Changing an antibody Fv against RNA polymerase subunit RPABC2

The target is fungal RPABC2, a subunit of DNA-directed RNA polymerases I, II and III.

Target sequence: MKHKDLEIPKEKRTTAPYMTKYEKARLLGTRALQISMNAPVLVDLEGETDPLQIAMKELAERKIPLVVRRYMPDGSYEDWSCDEFIIDV

Starting Fv, with heavy (H:) and light (L:) chains each numbered sequentially: VH: QVQLRESGPGLVKPSQTLSLTCTVSGDSISISDYSWNWIRQRPGRGLEWIGYIRHNVPPSYNPSLRSRIAISLETAKNQLSLRLSSVSAADTAIYYCARNAVRQVGPRYVLTIDFWGQGTLVTVSS VL: DIQMTQSPSSLSASVGDRVTITCRASHNISIYLNWYQQKPGKAPKLLIYAASSLQSGVPSRFSGSGSRTDFTLTISSLQPEDFAAYYCQQSRTVPWTFGQGTRLEIK

Structure prediction before any mutation:
């Protein structure tokens, strides 16, 4: 079974283009963990050493290399990269 | 096609609450990616964003004003409202309601303020 | 908050002139910049969104450019109806903020 066959094309998305507060928290938490485990940082640190603060800077610059997946009840999904969202939270 | 119209008292006394209503016609406020702003223009100070609201989401407020603001939607009347408490002469301004539309530019979604009401002058004076 | 600084604050020009107005953001706002025109006694009207995208119905003599912190609105050949105030506005980070405005007047 090909999981990619269930991906909703960008032009057929039905969910709003706003990042939810839960998606933001999950994204930042996951990225901060990666950074704390020596993942390459994608922004200039400018003296910052705290993994969560680094992840927040990466999100502000839309550099976080993670995808937010939104599942529909039928098992189909929308994959959103962080540079696609409106972030108002 | 969409039209917005602000209404409310033109004169408010200091320390009272300013209450404005924006009536939306030609579009529904309850179903869409649209969000609905209040923006003011004080004499000599340009444009200041007060906040916005979208259907079924708590409003977002300018931090400089958030302790005094309440924005709400009345979907049955296709209206949005602004309450600004404890007003002073510094709150004298033209108040606009305005629609945000979501636009797609490449892989990104951006907000634009594509329709504005004509504005209503509110004077805060004894 | 992201501060938006427009230059110049006031400008006199003649019909037919090329006019350039600049807007600088205190932080990187990528392409999340809009331009508005406001005529006396009227509400603002959207001209340009996402730094360079022309709003439907806006004449092609208007153009926008820039990214990150430095942005420009250009009117290639000024018309009588273009004498107005112009505002930039960032939409990357709440609170949304506006430049202080540029008044364009007839010489």
């Amino acid at each position: 079974m090909k999981h990619k066959d269930l991906e909703i094309p960008k032009e057929k998305r039905t969910t709003a283009p706003y990042m939810t507060k839960y998606e933001k928290a999950r994204l930042l938490g996951t990225r901060a963990l990666q950074i704390s485990m020596n993942a390459p940082v994608l922004v200039d640190l400018e003296g910052e050493t705290d993994p969560l603060q680094i992840a927040m800077k990466e999100l502000a610059e839309r550099k976080i290399p993670l995808v937010v997946r939104r599942y529909m009840p039928d098992g189909s999904y929308e994959d959103w990269s962080c540079d696609e969202f409106i972030i108002d939270v | 096609q969409v039209q917005l119209r602000e209404s409310g008292p033109g004169l408010v006394k200091p320390s009272q609450t300013l209450s404005l209503t924006c009536t939306v016609s030609g579009d529904s406020i309850s179903i869409s990616d649209y969000s609905w702003n209040w923006i003011r223009q004080r004499p000599g100070r340009g444009l200041e964003w007060i906040g916005y609201i979208r259907h079924n989401v708590p409003p977002s407020y300018n931090p400089s004003l958030r302790s005094r603001i309440a924005i709400s939607l009345e979907t049955a009347k296709n209206q949005l409202s602004l309450r600004l408490s404890s007003v002073s002469a510094a709150d004298t301004a033209i108040y606009y309601c305005a629609r945000n539309a979501v636009r797609q530019v490449g892989p990104r979604y951006v907000l634009t303020i594509d329709f504005w009401g004509q504005g209503t002058l509110v004077t805060v004076s004894s | 908050d992201i501060q938006m600084t427009q230059s110049p604050s006031s400008l006199s020009a003649s019909v037919g002139d090329r006019v350039t107005i600049t807007c600088r953001a205190s932080h990187n706002i990528s392409i999340y910049l809009n331009w508005y025109q406001q005529k006396p006694g009227k509400a603002p009207k959207l001209l340009i969104y996402a730094a360079s995208s022309l709003q439907s119905g806006v004449p092609s003599r208007f153009s926008g450019s820039g990214s990150r912190t430095d942005f420009t609105l250009t009117i290639s050949s000024l018309q009588p109806e273009d004498f107005a105030a112009y505002y930039c506005q960032q939409s990357r980070t709440v609170p949304w903020t506006f430049g202080q405005g540029t008044r364009l007047e007839i010489k």

All structures and binding outcomes here are predictions from a modelled interface, not measurements.

1. Changing H:serine 60 to lysine in CDR-H2 leaves the ranking about level. The serine only grazes target Asp88, while the longer lysine packs against it and hydrogen-bonds to its backbone. The added contact brings no clear computed benefit, and the starting design remains the incumbent.

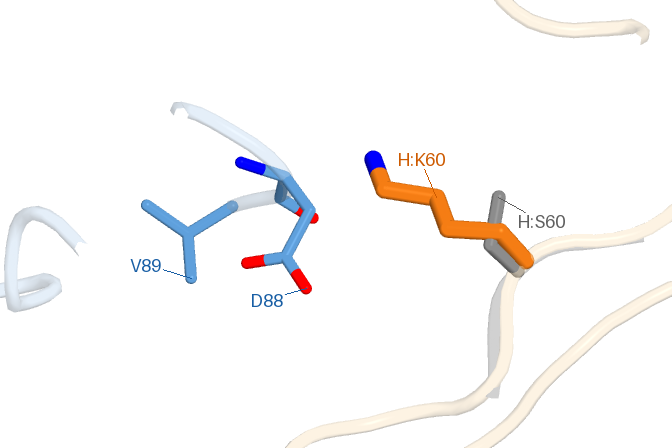
H:serine 60 to lysine near target Asp88 and Val89, with the old binder laid onto the new pose, the old side chain gray, the new one orange and target residues blue. Only one of the repeated predictions is pictured each time, with dashes for its possible hydrogen bonds; the description keeps to bonds found in a majority of the models.

2. H:arginine 54 to tyrosine in CDR-H2, together with H:leucine 111 to aspartate in CDR-H3, ranks far worse. In the incumbent, H:Arg54 lies against target Tyr18 and forms a salt bridge with Asp88, and H:Leu111 rests on target Ile86. The candidate cannot be placed reliably. Removing a charge partner and putting an acid against a hydrophobic residue are both plausible causes.

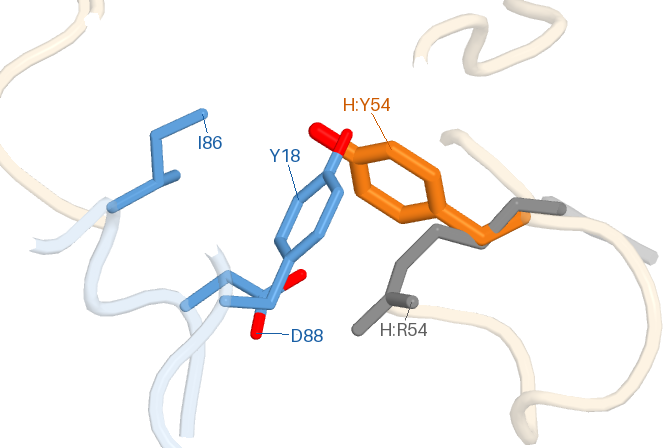
H:arginine 54 to tyrosine, overlaid on the earlier pose, with target Tyr18, Ile86 and Asp88.

3. Pairing H:serine 35 to isoleucine in CDR-H1 with H:tyrosine 109 to tryptophan in CDR-H3 is computed to be highly unfavorable. H:Ser35 only brushes target Tyr18, but H:Tyr109 packs against target Pro17, Trp80 and Ile86 and makes a main-chain hydrogen bond with Glu84. Both replacements add bulk, so crowding is possible, though there is no trustworthy pose to check.

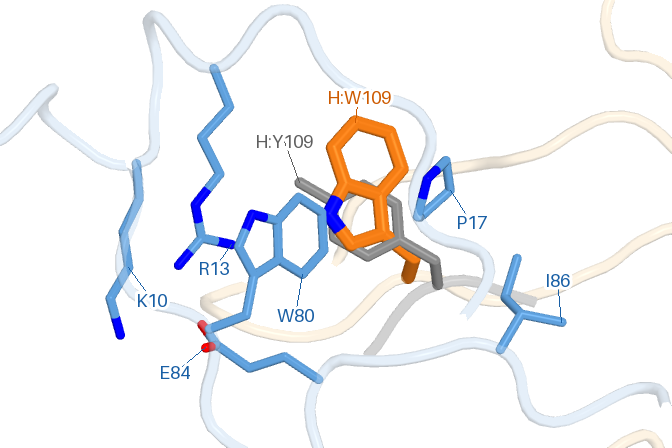
H:tyrosine 109 to tryptophan among target Lys10, Arg13, Pro17, Trp80, Glu84 and Ile86.

4. With H:aspartate 33 to arginine in CDR-H1 and H:tyrosine 109 to phenylalanine, the modelled interaction is essentially unchanged. Position H:33 goes from grazing target Tyr18 to having no stable contact. H:Phe109 keeps the packing on target Pro17, Trp80 and Ile86, although the main-chain bond to Glu84 disappears. The tyrosine hydroxyl looks dispensable in this pairing, but neither change is kept.

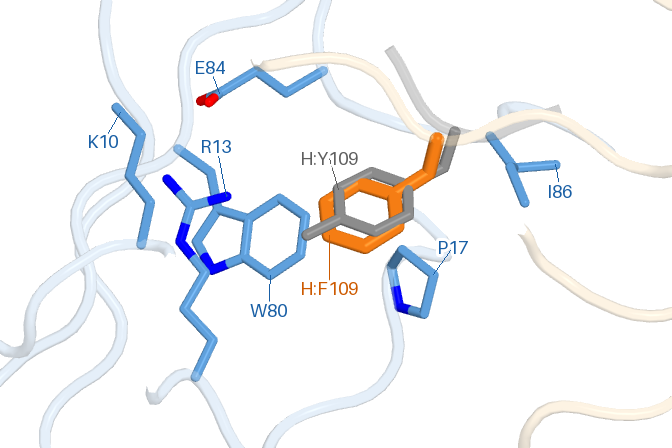
H:tyrosine 109 to phenylalanine among target Lys10, Arg13, Pro17, Trp80, Glu84 and Ile86.

5. The candidate carrying H:aspartate 33 to asparagine and H:arginine 54 to asparagine underperforms badly in silico. Its binding mode is uncertain. A short, neutral amide cannot reproduce the arginine's salt bridge to target Asp88. Since H:Asp33 hardly touches the target and has just tolerated a charge reversal, suspicion falls mainly on H:54.

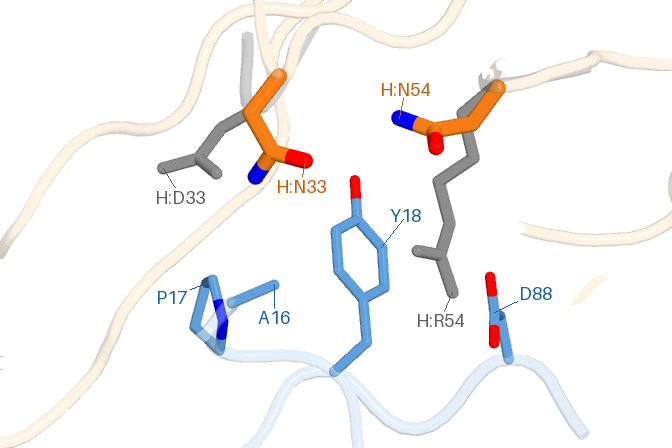
H:arginine 54 and H:aspartate 33 each to asparagine, overlaid on the earlier pose, near target Ala16, Pro17, Tyr18 and Asp88.

6. H:aspartate 33 to phenylalanine plus H:tyrosine 109 to isoleucine is expected to reduce affinity sharply. Again no dependable pose emerges. Branched isoleucine may fit target Pro17, Trp80 and Ile86 less well than a flat ring does, or the new phenylalanine may disturb CDR-H1 near target Tyr18.

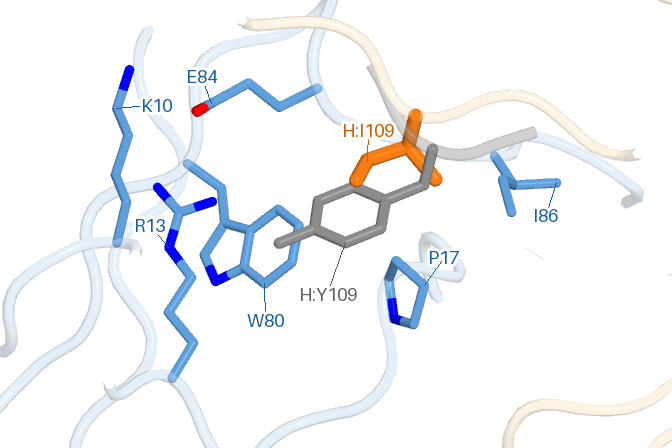
H:tyrosine 109 to isoleucine among target Lys10, Arg13, Pro17, Trp80, Glu84 and Ile86.

7. On its own, L:tyrosine 32 to alanine in CDR-L1 outperforms the incumbent in silico. The tyrosine's hydrogen bond to target Arg62 is lost, and alanine makes no lasting contact. Elsewhere, H:Pro107 gains packing on target Glu84 and L:Arg92 hydrogen-bonds to the backbone of target Asp83. Removing the ring may let the neighboring loops settle more comfortably. This becomes the incumbent.

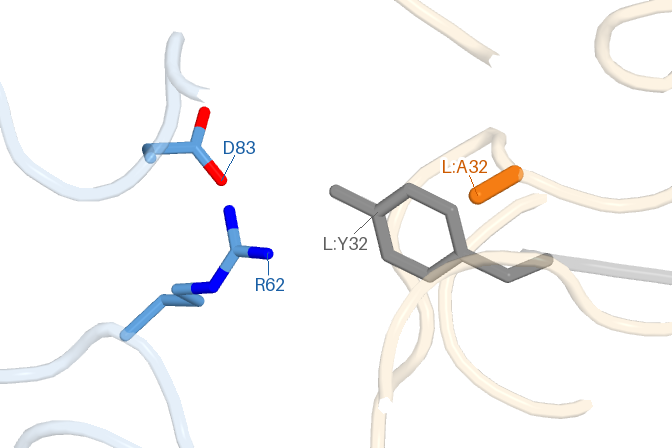
L:tyrosine 32 to alanine beside target Arg62 and Asp83.

8. The modelled interaction gets stronger with L:alanine 32 to arginine and, in CDR-L3, L:valine 94 to proline. L:Arg32 reaches the backbone of target Asp83 and Phe85, donating hydrogen bonds, and packs against target Arg62 despite their like charges. L:Pro94 packs on target Asp88, where valine only skimmed Ile87 and Asp88. Meanwhile L:Arg92 leaves target Arg62 for Ala60, and L:Asn28 meets target Glu61. Either change could account for the gain, and both are carried forward.

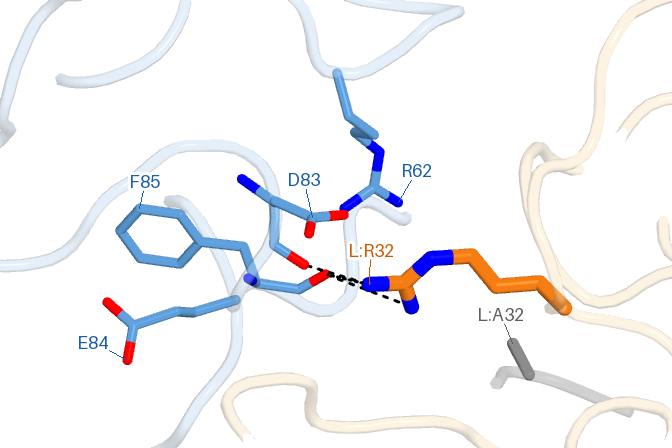
L:alanine 32 to arginine with target Arg62, Asp83, Glu84 and Phe85.

9. Two CDR-H3 changes, H:arginine 108 to alanine and H:leucine 111 to valine, rank much worse. Alanine gives up the arginine's packing and salt bridge with target Asp83. Valine still reaches target Ile86, but contacts fall away between H:Val102 and target Pro17, L:Asn28 and target Glu61, and L:Trp96 and target Asp88. Shrinking both side chains seems to loosen the interface broadly.

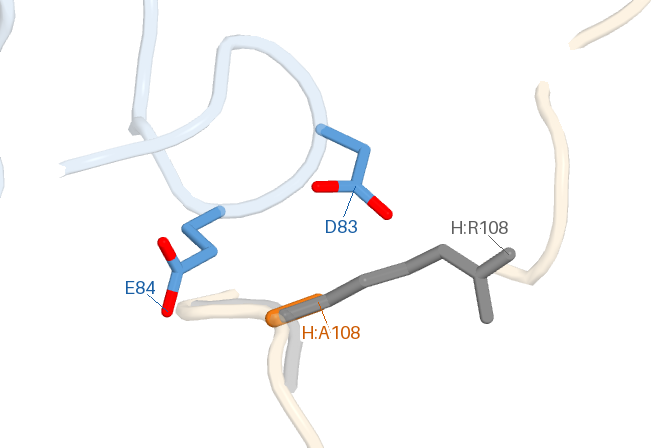
H:arginine 108 to alanine beside target Asp83 and Glu84.

10. Combining H:tyrosine 109 to proline with L:arginine 32 to tyrosine is computed to be roughly neutral. Proline keeps target Pro17 and Ile86 and adds packing on Glu84 and Phe85, but loses Trp80 and the main-chain bond. L:Tyr32 merely brushes target Asp83. The salt bridges of H:Arg54 and H:Arg108 both vanish, while L:Arg92 gains contact with target Glu61. The contacts do not readily explain how so much loss is absorbed. The incumbent stays.

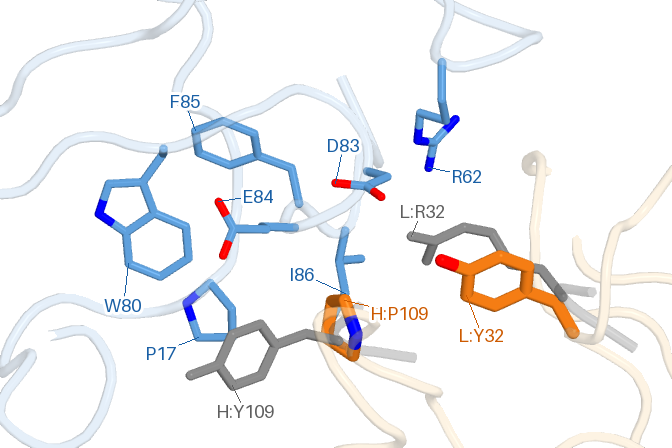
H:tyrosine 109 to proline and L:arginine 32 to tyrosine, with target Pro17, Arg62, Trp80 and Asp83 through Ile86.

11. Made alone, H:arginine 54 to tyrosine is expected to reduce affinity greatly. The arginine's hold on target Tyr18 and Asp88 gives way to a complex that cannot be modelled with confidence. This change is therefore damaging by itself, so candidate 2 says little about aspartate at H:111.

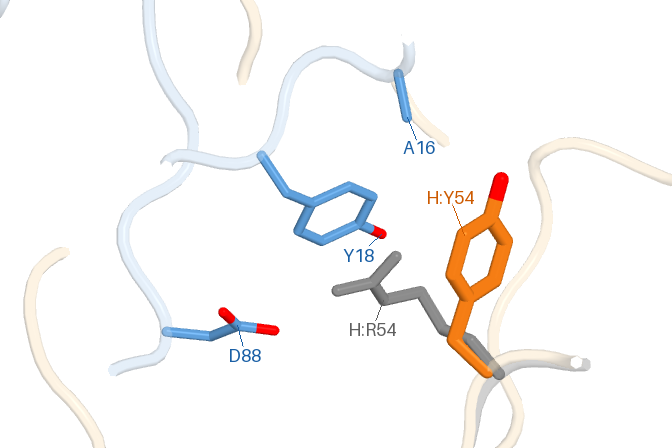
H:arginine 54 to tyrosine, overlaid on the earlier pose, near target Ala16, Tyr18 and Asp88.

12. H:proline 107 to threonine in CDR-H3, with L:arginine 32 to tyrosine, ranks far below the incumbent. Threonine, like proline here, only grazes target Glu84. L:Tyr32 hydrogen-bonds to target Arg62 and the Asp83 backbone but misses Phe85, and H:Arg108 loses its grip on target Asp83. Candidate 10 also has this tyrosine and lacks that salt bridge, so the loss of proline's rigidity may matter, although the two candidates differ at H:109 too.

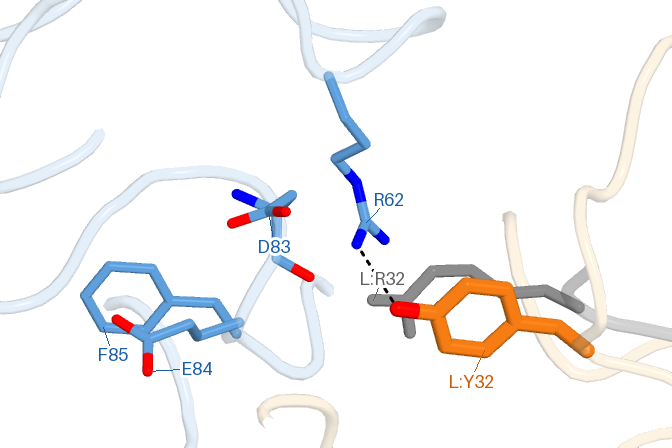
L:arginine 32 to tyrosine with target Arg62, Asp83, Glu84 and Phe85.

13. After H:tyrosine 52 to arginine in CDR-H2 and H:tyrosine 109 to lysine, the modelled interaction gets weaker. H:Arg52 replaces a hydrogen bond to target Asp88 with a salt bridge and adds a hydrogen bond to target Tyr18. H:Lys109 preserves the tyrosine's contacts, while the light chain loses packing on target Ala60 and Glu61. The contacts give no clear explanation, though placing a charge against hydrophobic target Trp80 and Ile86 may be costly.

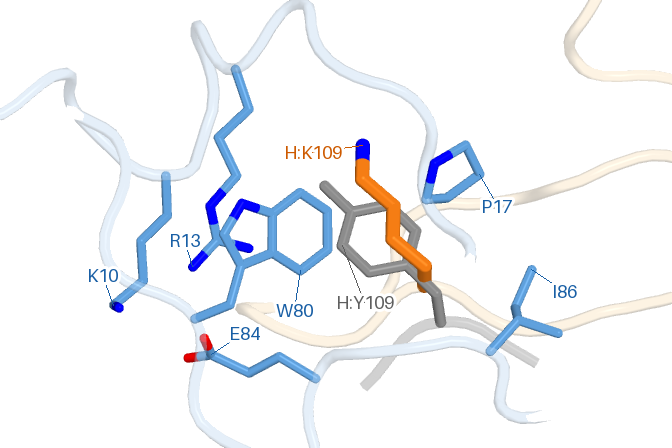
H:tyrosine 109 to lysine among target Lys10, Arg13, Pro17, Trp80, Glu84 and Ile86.

14. H:glutamine 104 to arginine in CDR-H3 and L:arginine 92 to phenylalanine in CDR-L3 are together computed to be favorable. H:Arg104 packs on target Lys10, whereas glutamine had no consistent partner. L:Phe92 trades the arginine's contacts with target Ala60 for packing on Glu61 and Arg62 and a backbone hydrogen bond to Arg62, while L:Asn28 lets go of target Glu61. A neutral ring plausibly suits this spot beside a positive target residue, but the credit cannot be divided. Both changes enter the incumbent.

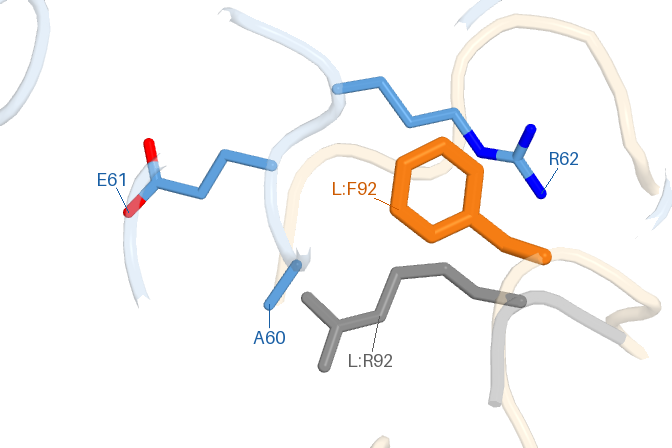
L:arginine 92 to phenylalanine beside target Ala60, Glu61 and Arg62.

15. The candidate with H:tyrosine 109 to valine and L:phenylalanine 92 to tyrosine underperforms by a wide margin in silico. Valine packs on target Glu84, Phe85 and Ile86, abandoning Pro17, Trp80 and the main-chain bond. L:Tyr92 moves off target Arg62 to hydrogen-bond with the Ala60 and Glu61 backbone. The H:Arg54 salt bridge and the L:Arg32 bond to target Phe85 also go, and H:Arg104 approaches the like charge of target Arg13. The whole fit appears to shift.

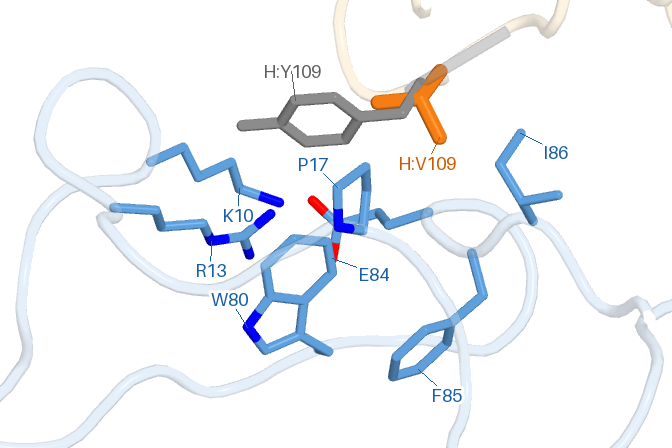
H:tyrosine 109 to valine among target Lys10, Arg13, Pro17, Trp80 and Glu84 through Ile86.

16. H:arginine 54 to aspartate alongside H:arginine 108 to phenylalanine is computed to be strongly unfavorable. The pair removes the charge partners of target Asp88 and Asp83, and no credible pose results. An aspartate facing target Asp88 would probably turn attraction into repulsion.

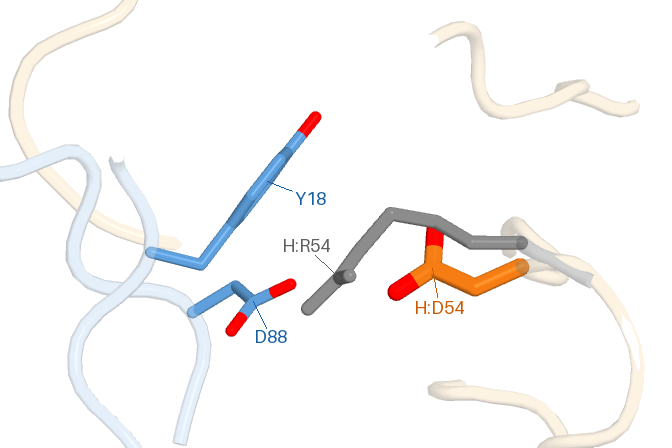
H:arginine 54 to aspartate, overlaid on the earlier pose, with target Tyr18 and Asp88.

17. The single change H:arginine 54 to isoleucine ranks far worse. Isoleucine still packs on target Tyr18 but cannot form the salt bridge to Asp88, and a new backbone hydrogen bond from H:Pro107 to target Arg13 does not compensate. Packing alone seems insufficient here, which fits the results with tyrosine, asparagine and aspartate.

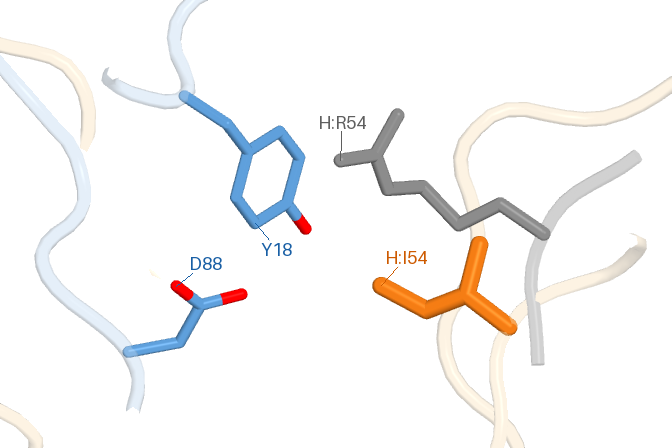
H:arginine 54 to isoleucine beside target Tyr18 and Asp88.

The best design is candidate 14, which carries H:Arg104, L:Arg32, L:Phe92 and L:Pro94. It ranks far better than the start and has a confidently predicted interface.

Final sequence: VH: QVQLRESGPGLVKPSQTLSLTCTVSGDSISISDYSWNWIRQRPGRGLEWIGYIRHNVPPSYNPSLRSRIAISLETAKNQLSLRLSSVSAADTAIYYCARNAVRRVGPRYVLTIDFWGQGTLVTVSS VL: DIQMTQSPSSLSASVGDRVTITCRASHNISIRLNWYQQKPGKAPKLLIYAASSLQSGVPSRFSGSGSRTDFTLTISSLQPEDFAAYYCQQSFTPPWTFGQGTRLEIK

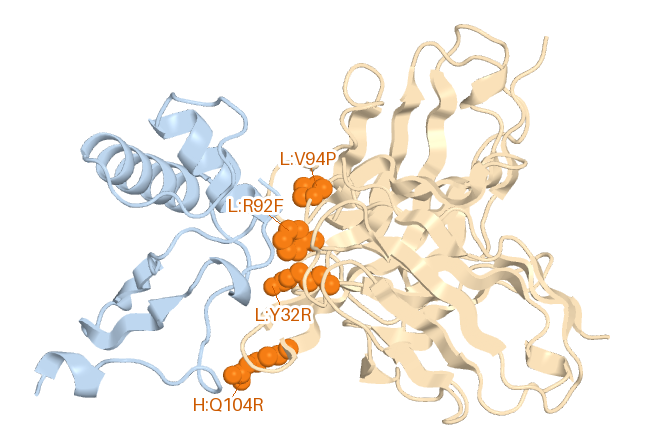
The final complex, with the target pale blue, the binder pale orange and side chains that differ from the start as orange spheres.

The predictions favor a binder that grips the target's acidic C-terminal stretch and the hydrophobic patch beside it. The clearest preference is arginine at H:54, packing on target Tyr18 and pairing with Asp88, which H:Tyr52 and L:Pro94 also contact. H:Arg108 pairs with target Asp83, though it is only ever replaced alongside another change.

Target Pro17, Trp80 and Ile86 are well served by tyrosine at H:109, with phenylalanine and proline tolerated in the pairings tried. H:Val102 and H:Leu111 add hydrophobic cover on target Ile86, and H:Pro107 sits against target Glu84. On the light chain, the favored combination has arginine at L:32 bonding to the target's Asp83 and Phe85 backbone, and phenylalanine at L:92 lying on target Glu61 and Arg62. The latter is favored jointly with H:Arg104, which reaches target Lys10.

The predictions argue most firmly against replacing H:Arg54. With less certainty, they also disfavor removing H:Arg108 or H:Pro107, and putting tryptophan, lysine or a beta-branched residue at H:109. An extra hydrogen bond or salt bridge is not enough by itself to improve predicted binding.